# Designing a minibinder against an anti-sigma factor antagonist

The target is an anti-sigma factor antagonist from Bacteroidota, or possibly one domain of it. The binder is a 65-residue protein with three helices.

Target sequence: MEFSYQMEVKDNIIIVSLQGELIEKFQAQALLEELEIRLQESNRIILTLQDLKYLNSSGLNVLINILTRFRTAGGEAVVCCLSKKVNELFLITKLNSVFTVLKDLDESDAYFKSTKEKPTNN

Starting binder: SPEEMSFAELLRGDNPEVNEAAEDYLDAVVELVDSDEELSEEERERLIDEAFEAFMRRARRIAAR

Folding the sequences together gives this model.
């Protein structure tokens, strides 16, 4: 039951890659703490789930928490690279109506670049 | 108005009581998805819809306070 993440900031967009299994809220504590710091620099985040093998209700709650933090800061969160199983979970929970779900990192980057009026954090 | 809030709007509100209701809803749906196979797909879908509607009523009531 390993969970890890990688985080980088590029063009004022935070890119987070999640790996492993996210099934307990405590697994995301370090991620959420780091995001609080990064949120002072950028309010746009891409969460890629390409290497996330497992996600339960606790994991979904973590993703919702991230979304609400970024929306409250006046920004936006997108998710991408959902596996077939994770995508089905989003559909059945109706979270596909809550999140902007995109195919991959390229589409996610294009999505943020199409909002070209204010691309920078302040 | 709270009675018109969408699912997305309720979840984005970051209200602790709504968040608790959302967790209960998500637990119920995941449990129905992972349940044994004594339920038909039609009945499972109906129970999931009922869980969603119960969440929506509860969350809208909380937001209205």
């Amino acid at each position: 039951m390993e969970f890890s993440y990688q985080m980088e900031v590029k063009d004022n967009i935070i890119i987070v890659s999640l790996q492993g299994e996210l099934i307990e809220k405590f697994q995301a504590q370090a991620l959420l703490e780091e995001l609080e710091i990064r949120l002072q620099e950028s309010n746009r985040i891409i969460l890629t789930l390409q290497d996330l093998k497992y996600l339960n209700s606790s994991g979904l709650n973590v993703l919702i928490n991230i979304l609400t933090r970024f929306r409250t800061a006046g920004g936006e969160a997108v998710v991408c690279c959902l596996s077939k199983k994770v995508n089905e979970l989003f559909l059945i929970t109706k979270l596909n109506s809550v999140f902007t779900v995109l195919k991959d990192l390229d589409e996610s980057d294009a999505y943020f670049k199409s909002t070209k009026e204010k691309p920078t954090n302040n | 108005s709270p009675e018109e809030m969408s699912f997305a709007e309720l979840l984005r509100g970051d209200n602790p009581e709504v968040n608790e209701a959302a967790e209960d809803y998500l637990d119920a749906v995941v449990e129905l998805v992972d349940s044994d196979e004594e339920l038909s797909e039609e009945e499972r879908e109906r129970l999931i819809d009922e869980a969603f509607e119960a969440f929506m009523r509860r969350a809208r009531r909380i937001a209205a306070r």

The target's site is mostly helical and combines hydrophobic residues, including L60, I64, I92 and V98, with polar and charged ones, including K25, S57, R71 and K94. Every structure and change in binding described here is a computational prediction, not an experimental observation. Each design adds binder mutations to the best design so far and is compared with it.

## 1. V30N

V30N is predicted to bind much worse. In helix 2, V30 rests against target S57, and asparagine keeps that contact. The contacts do not explain the loss, though burying an amide without a hydrogen-bond partner may be costly.

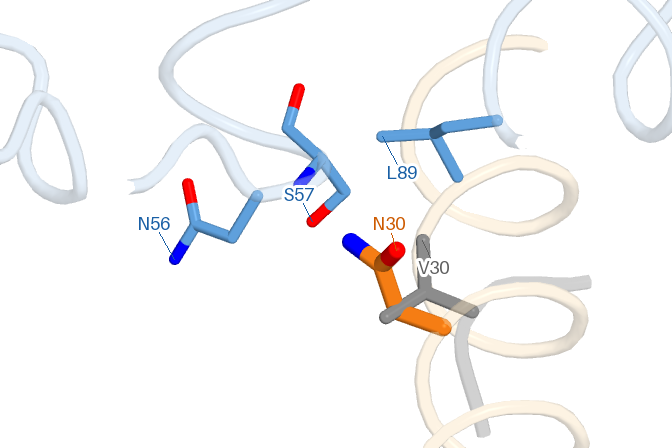
V30N near target N56, S57 and L89, with the old side chain gray, the new one orange and target residues blue. The close-ups each come from a single predicted structure, whose polar contacts are dashed; the text counts only contacts that most of the models share.

## 2. F7Q + F52D

With F7Q + F52D, predicted affinity falls sharply. F7, in helix 1, lies against target K94, L95 and V98, whereas glutamine reaches only K94. In helix 3, F52 packs against the same lysine, and aspartate forms a salt bridge instead. The ion pair probably cannot repay the lost hydrophobic packing, but the two mutations cannot be judged separately.

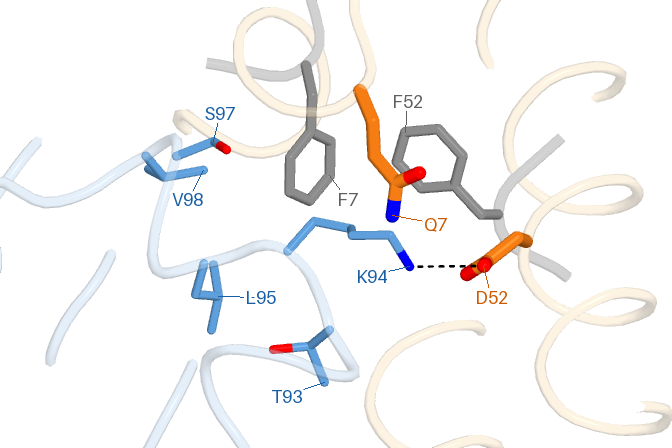
F7Q + F52D beside target K94, L95 and V98.

## 3. D27S + V29E

The predicted effect of D27S + V29E is strongly negative. In helix 2, D27 hydrogen-bonds to target S57, and V29 touches target I92 and T93. The mutant cannot be placed reliably on the target, so its contacts are unknown. Shortening a hydrogen-bond partner or putting a charge beside isoleucine could each be responsible.

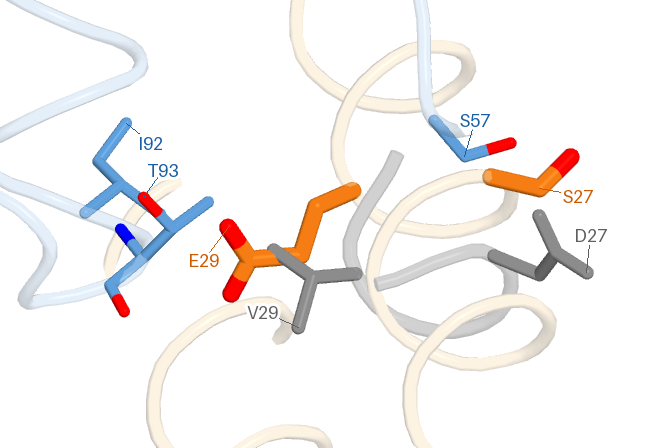
D27S + V29E with target S57, I92 and T93.

## 4. Y25W

Y25W is predicted to bind far worse. Y25, in helix 2, leans on target T93 and hydrogen-bonds to its backbone. Tryptophan is bulkier and lacks the hydroxyl, so it may fit poorly, although no dependable bound structure emerges to test this idea.

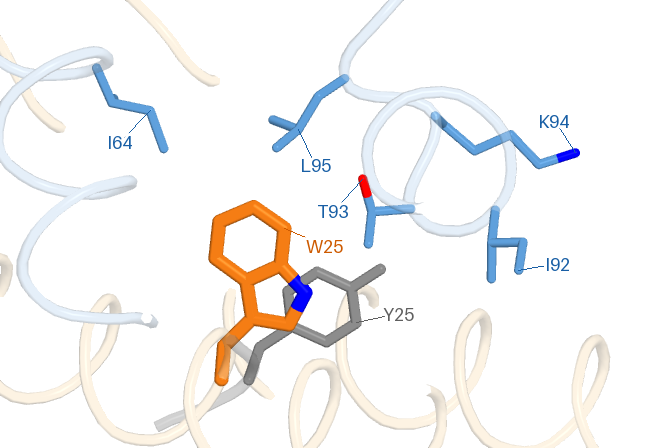
Y25W and target residues I92 to L95.

## 5. D34N

Predicted affinity rises with D34N. The aspartate in helix 2 has no lasting contact with the target, while asparagine hydrogen-bonds to target Y54. An amide is neutral and can donate as well as accept hydrogen bonds, so the gain may reflect the new bond or the removal of charge. D34N is carried forward.

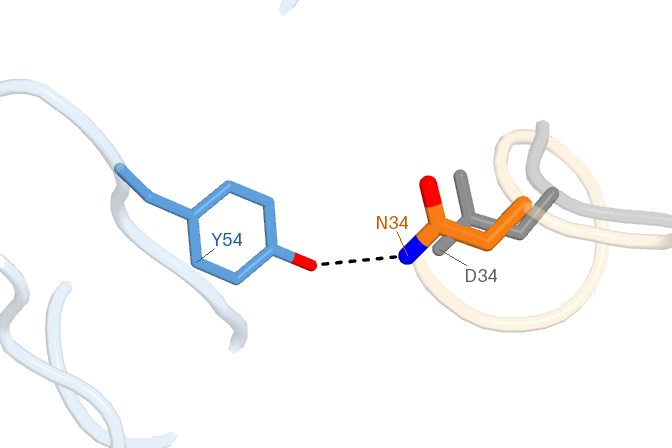
D34N next to target Y54.

## 6. F7L + I48L

For F7L + I48L, the predicted effect is large and negative. L7 retains target K94 and V98 but loses L95. In helix 3, L48 touches target I92 just as isoleucine does. Other contacts also disappear, including the bond from binder N34 to target Y54. Both replacements are hydrophobic, which suggests that shape matters at one or both positions.

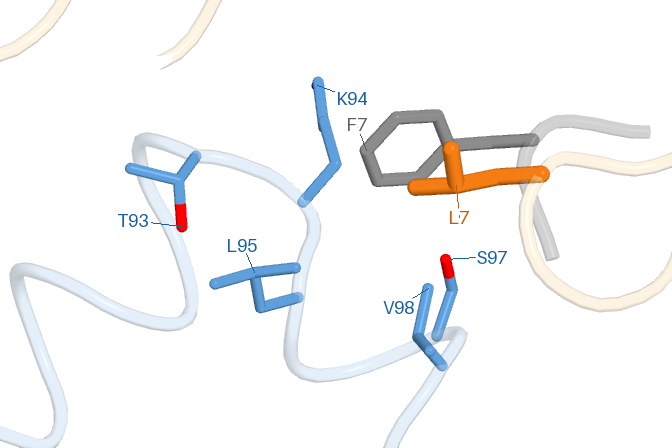
F7L beside target K94, L95 and V98.

## 7. V30F + E41D

V30F + E41D leaves predicted affinity about the same. V30 now touches target N56 and S57, and the larger phenylalanine adds L55 and L89. Position 41, in helix 3, makes no persistent contact with either side chain. Binder N34 loses its bond to target Y54, perhaps offsetting the extra packing. Neither mutation is kept.

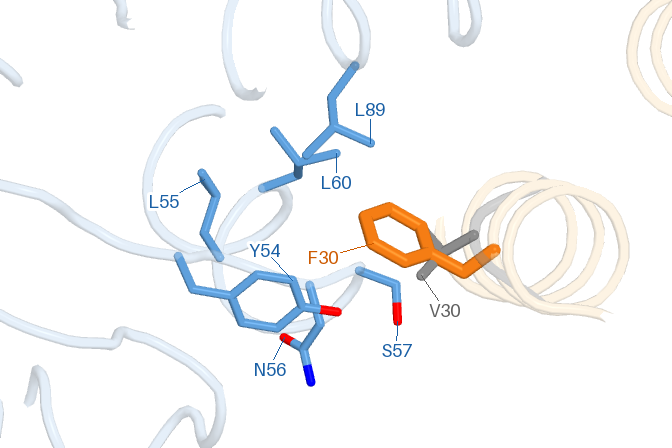
V30F among target L55, N56, S57 and L89.

## 8. E23P + F52L

E23P + F52L is predicted to bind much worse. Proline keeps the contact of E23 with target N61 but gives up its salt bridge to target K25. Lacking a backbone NH, it may also distort helix 2. L52 still touches target K94, so position 23 is the likelier cause, though it is not isolated here.

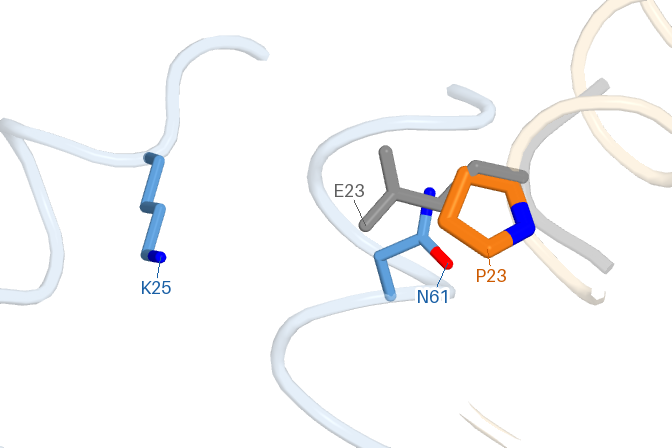
E23P facing target K25 and N61.

## 9. A8D + V30F

The predicted effect of A8D + V30F is positive. In helix 1, D8 preserves alanine's contact with target V98 and adds a salt bridge to target R71. F30 extends beyond target N56 and S57 to L60 and L89. Binder V29 and V33 lose packing, and N34 loses its hydrogen bond.

Since V30F brings no net gain in design 7, the salt bridge is a plausible source of improvement, but A8D is never tested alone. Both mutations join D34N in the best design so far.

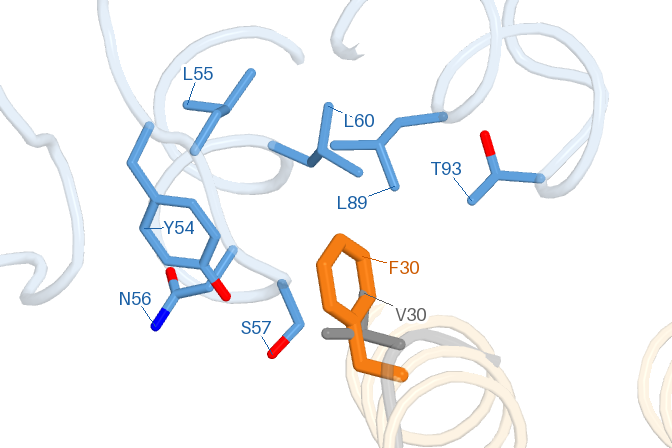
V30F with target N56, S57, L60 and L89.

## 10. E23Q

Predicted affinity falls steeply with E23Q. Glutamine is nearly the same size as glutamate, still touches target N61 and even hydrogen-bonds to it, but cannot form the salt bridge to target K25. Together with design 8, this suggests that position 23 needs its negative charge.

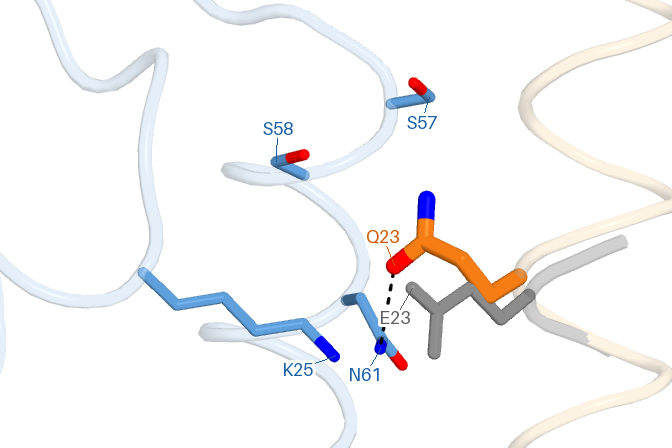
E23Q near target K25 and N61.

## 11. D14A + F52D

D14A + F52D is predicted to bind far worse. D14, in a binder loop, rests on target T68, while alanine only grazes T68 and T72. D52 touches target K94 and forms a salt bridge with it, but binder F7 loses target L95. Both designs containing F52D fare badly, hinting that a charge cannot replace the ring, although each includes another mutation.

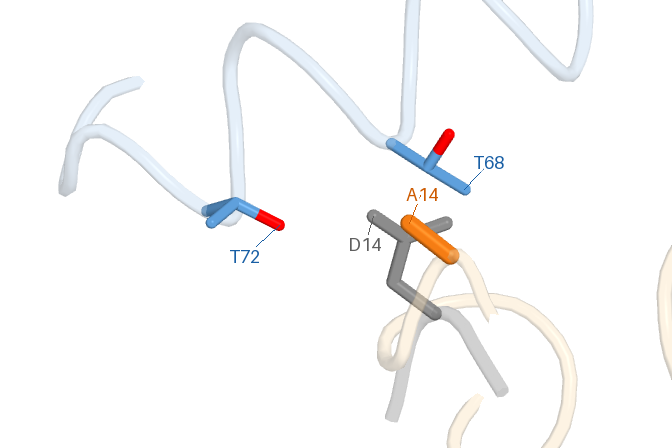
D14A beside target T68 and T72.

## 12. F7Y + F30V

F7Y + F30V has a strongly negative predicted effect. Y7 keeps the contacts with target K94, L95 and V98 and adds a hydrogen bond to the backbone of target T93. V30 retains target N56 but loses S57, L60 and L89, while binder V29 and V33 regain packing. This comparison cannot apportion the loss between the mutations.

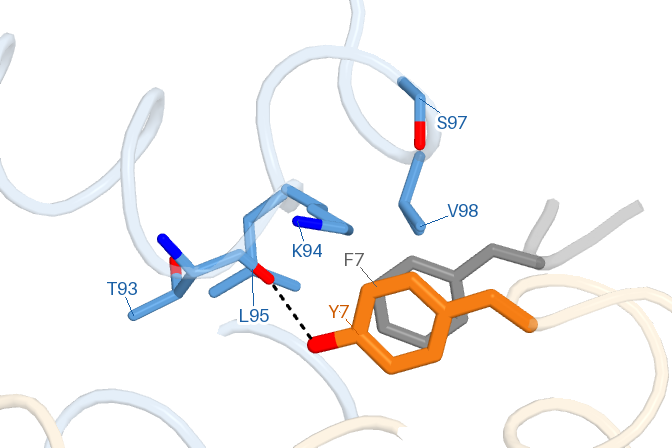
F7Y with target T93, K94, L95 and V98.

## 13. F7Y

On its own, F7Y is also predicted to bind much worse, so design 12 says little about F30V. Tyrosine again preserves phenylalanine's packing and bonds to the backbone of target T93. These contacts leave the loss unexplained. One possibility is that the hydroxyl crowds the site or is costly to remove from water.

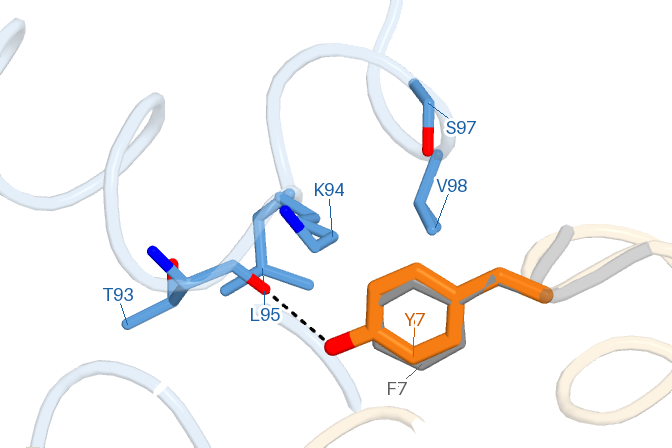
F7Y near target residues T93 to L95.

## 14. F7Y + R44I

Predicted affinity falls with F7Y + R44I, though less than with F7Y alone. Y7 still lies against target K94, L95 and V98, now without the backbone hydrogen bond. Neither arginine nor isoleucine at position 44, in helix 3, makes steady target contact, so any softening by R44I is presumably indirect.

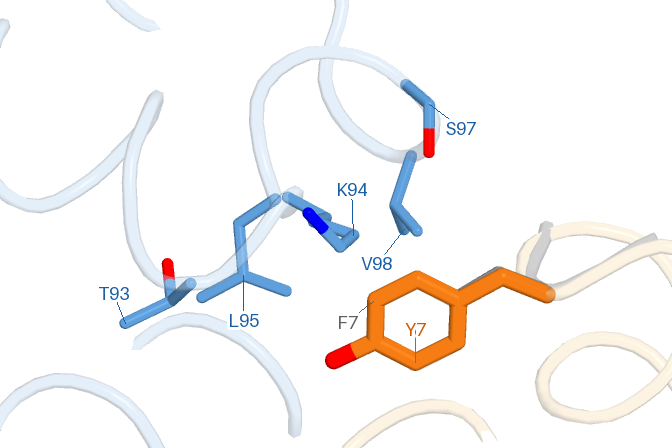
F7Y alongside target K94, L95 and V98.

## 15. D14I

The predicted effect of D14I is neutral. Isoleucine keeps aspartate's contact with target T68, adds target R69 and T72, and bonds to T72 through the backbone. Binder D8 and L11 also gain backbone hydrogen bonds with target R71. More contacts evidently need not improve the prediction, and D14 stays.

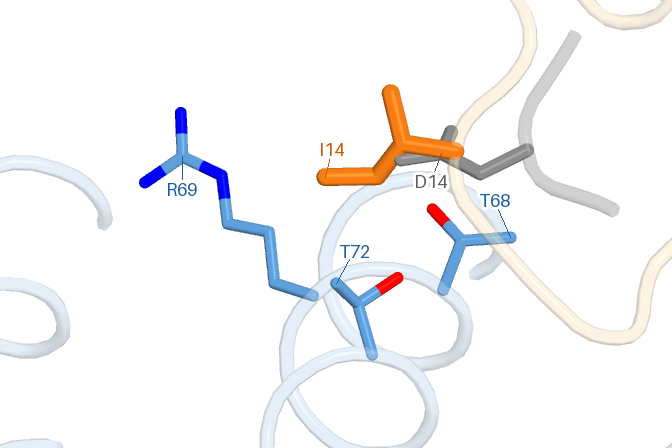
D14I against target T68, R69 and T72.

## 16. V33L + F52Y

V33L + F52Y is predicted to bind better. V33, in helix 2, only brushes target I92, whereas the longer leucine packs against it. Y52 keeps an aromatic ring against target K94. Filling the space beside I92 is a reasonable explanation, but either mutation could contribute. Both are kept.

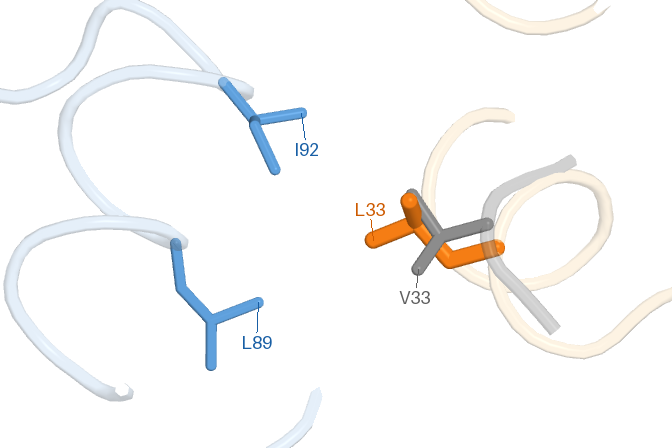
V33L near target L89 and I92.

## The resulting binder

Design 16 is the best overall, carrying A8D + V30F + V33L + D34N + F52Y. It is predicted to bind far better than the start, with a confidently modelled interface, although the bond from N34 to target Y54 is absent.

Final binder: SPEEMSFDELLRGDNPEVNEAAEDYLDAVFELLNSDEELSEEERERLIDEAYEAFMRRARRIAAR

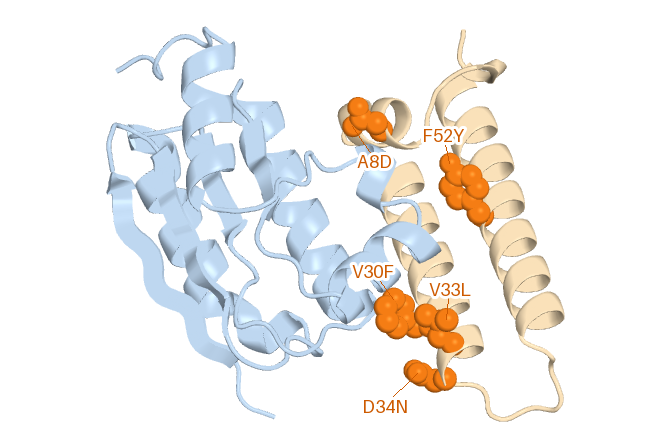
The final complex, with the target pale blue, the binder pale orange and side chains that differ from the start as orange spheres.

## What this target wants

The predictions favor well-fitted hydrophobic packing. Binder position 7 prefers phenylalanine against target K94, L95 and V98, and even an added hydroxyl is unfavorable. Binder F30 reaches target L60 and L89, L33 and I48 meet target I92, and an aromatic ring at position 52 lies against target K94, though these choices are not tested alone. Binder L11 and L26 add packing but are never varied.

Among polar residues, the predictions favor glutamate at position 23 for target K25, tyrosine at 25 for target T93 and asparagine at 34. Less certainly, they favor aspartate at 8 for target R71 and at 27 for target S57. Loop position 14 accepts aspartate or isoleucine.

The predictions argue against neutralizing E23, replacing Y25 with tryptophan or putting asparagine at 30, and more tentatively against acidic residues at 29 and 52. On this surface, a new hydrogen bond or salt bridge does not by itself ensure higher predicted affinity.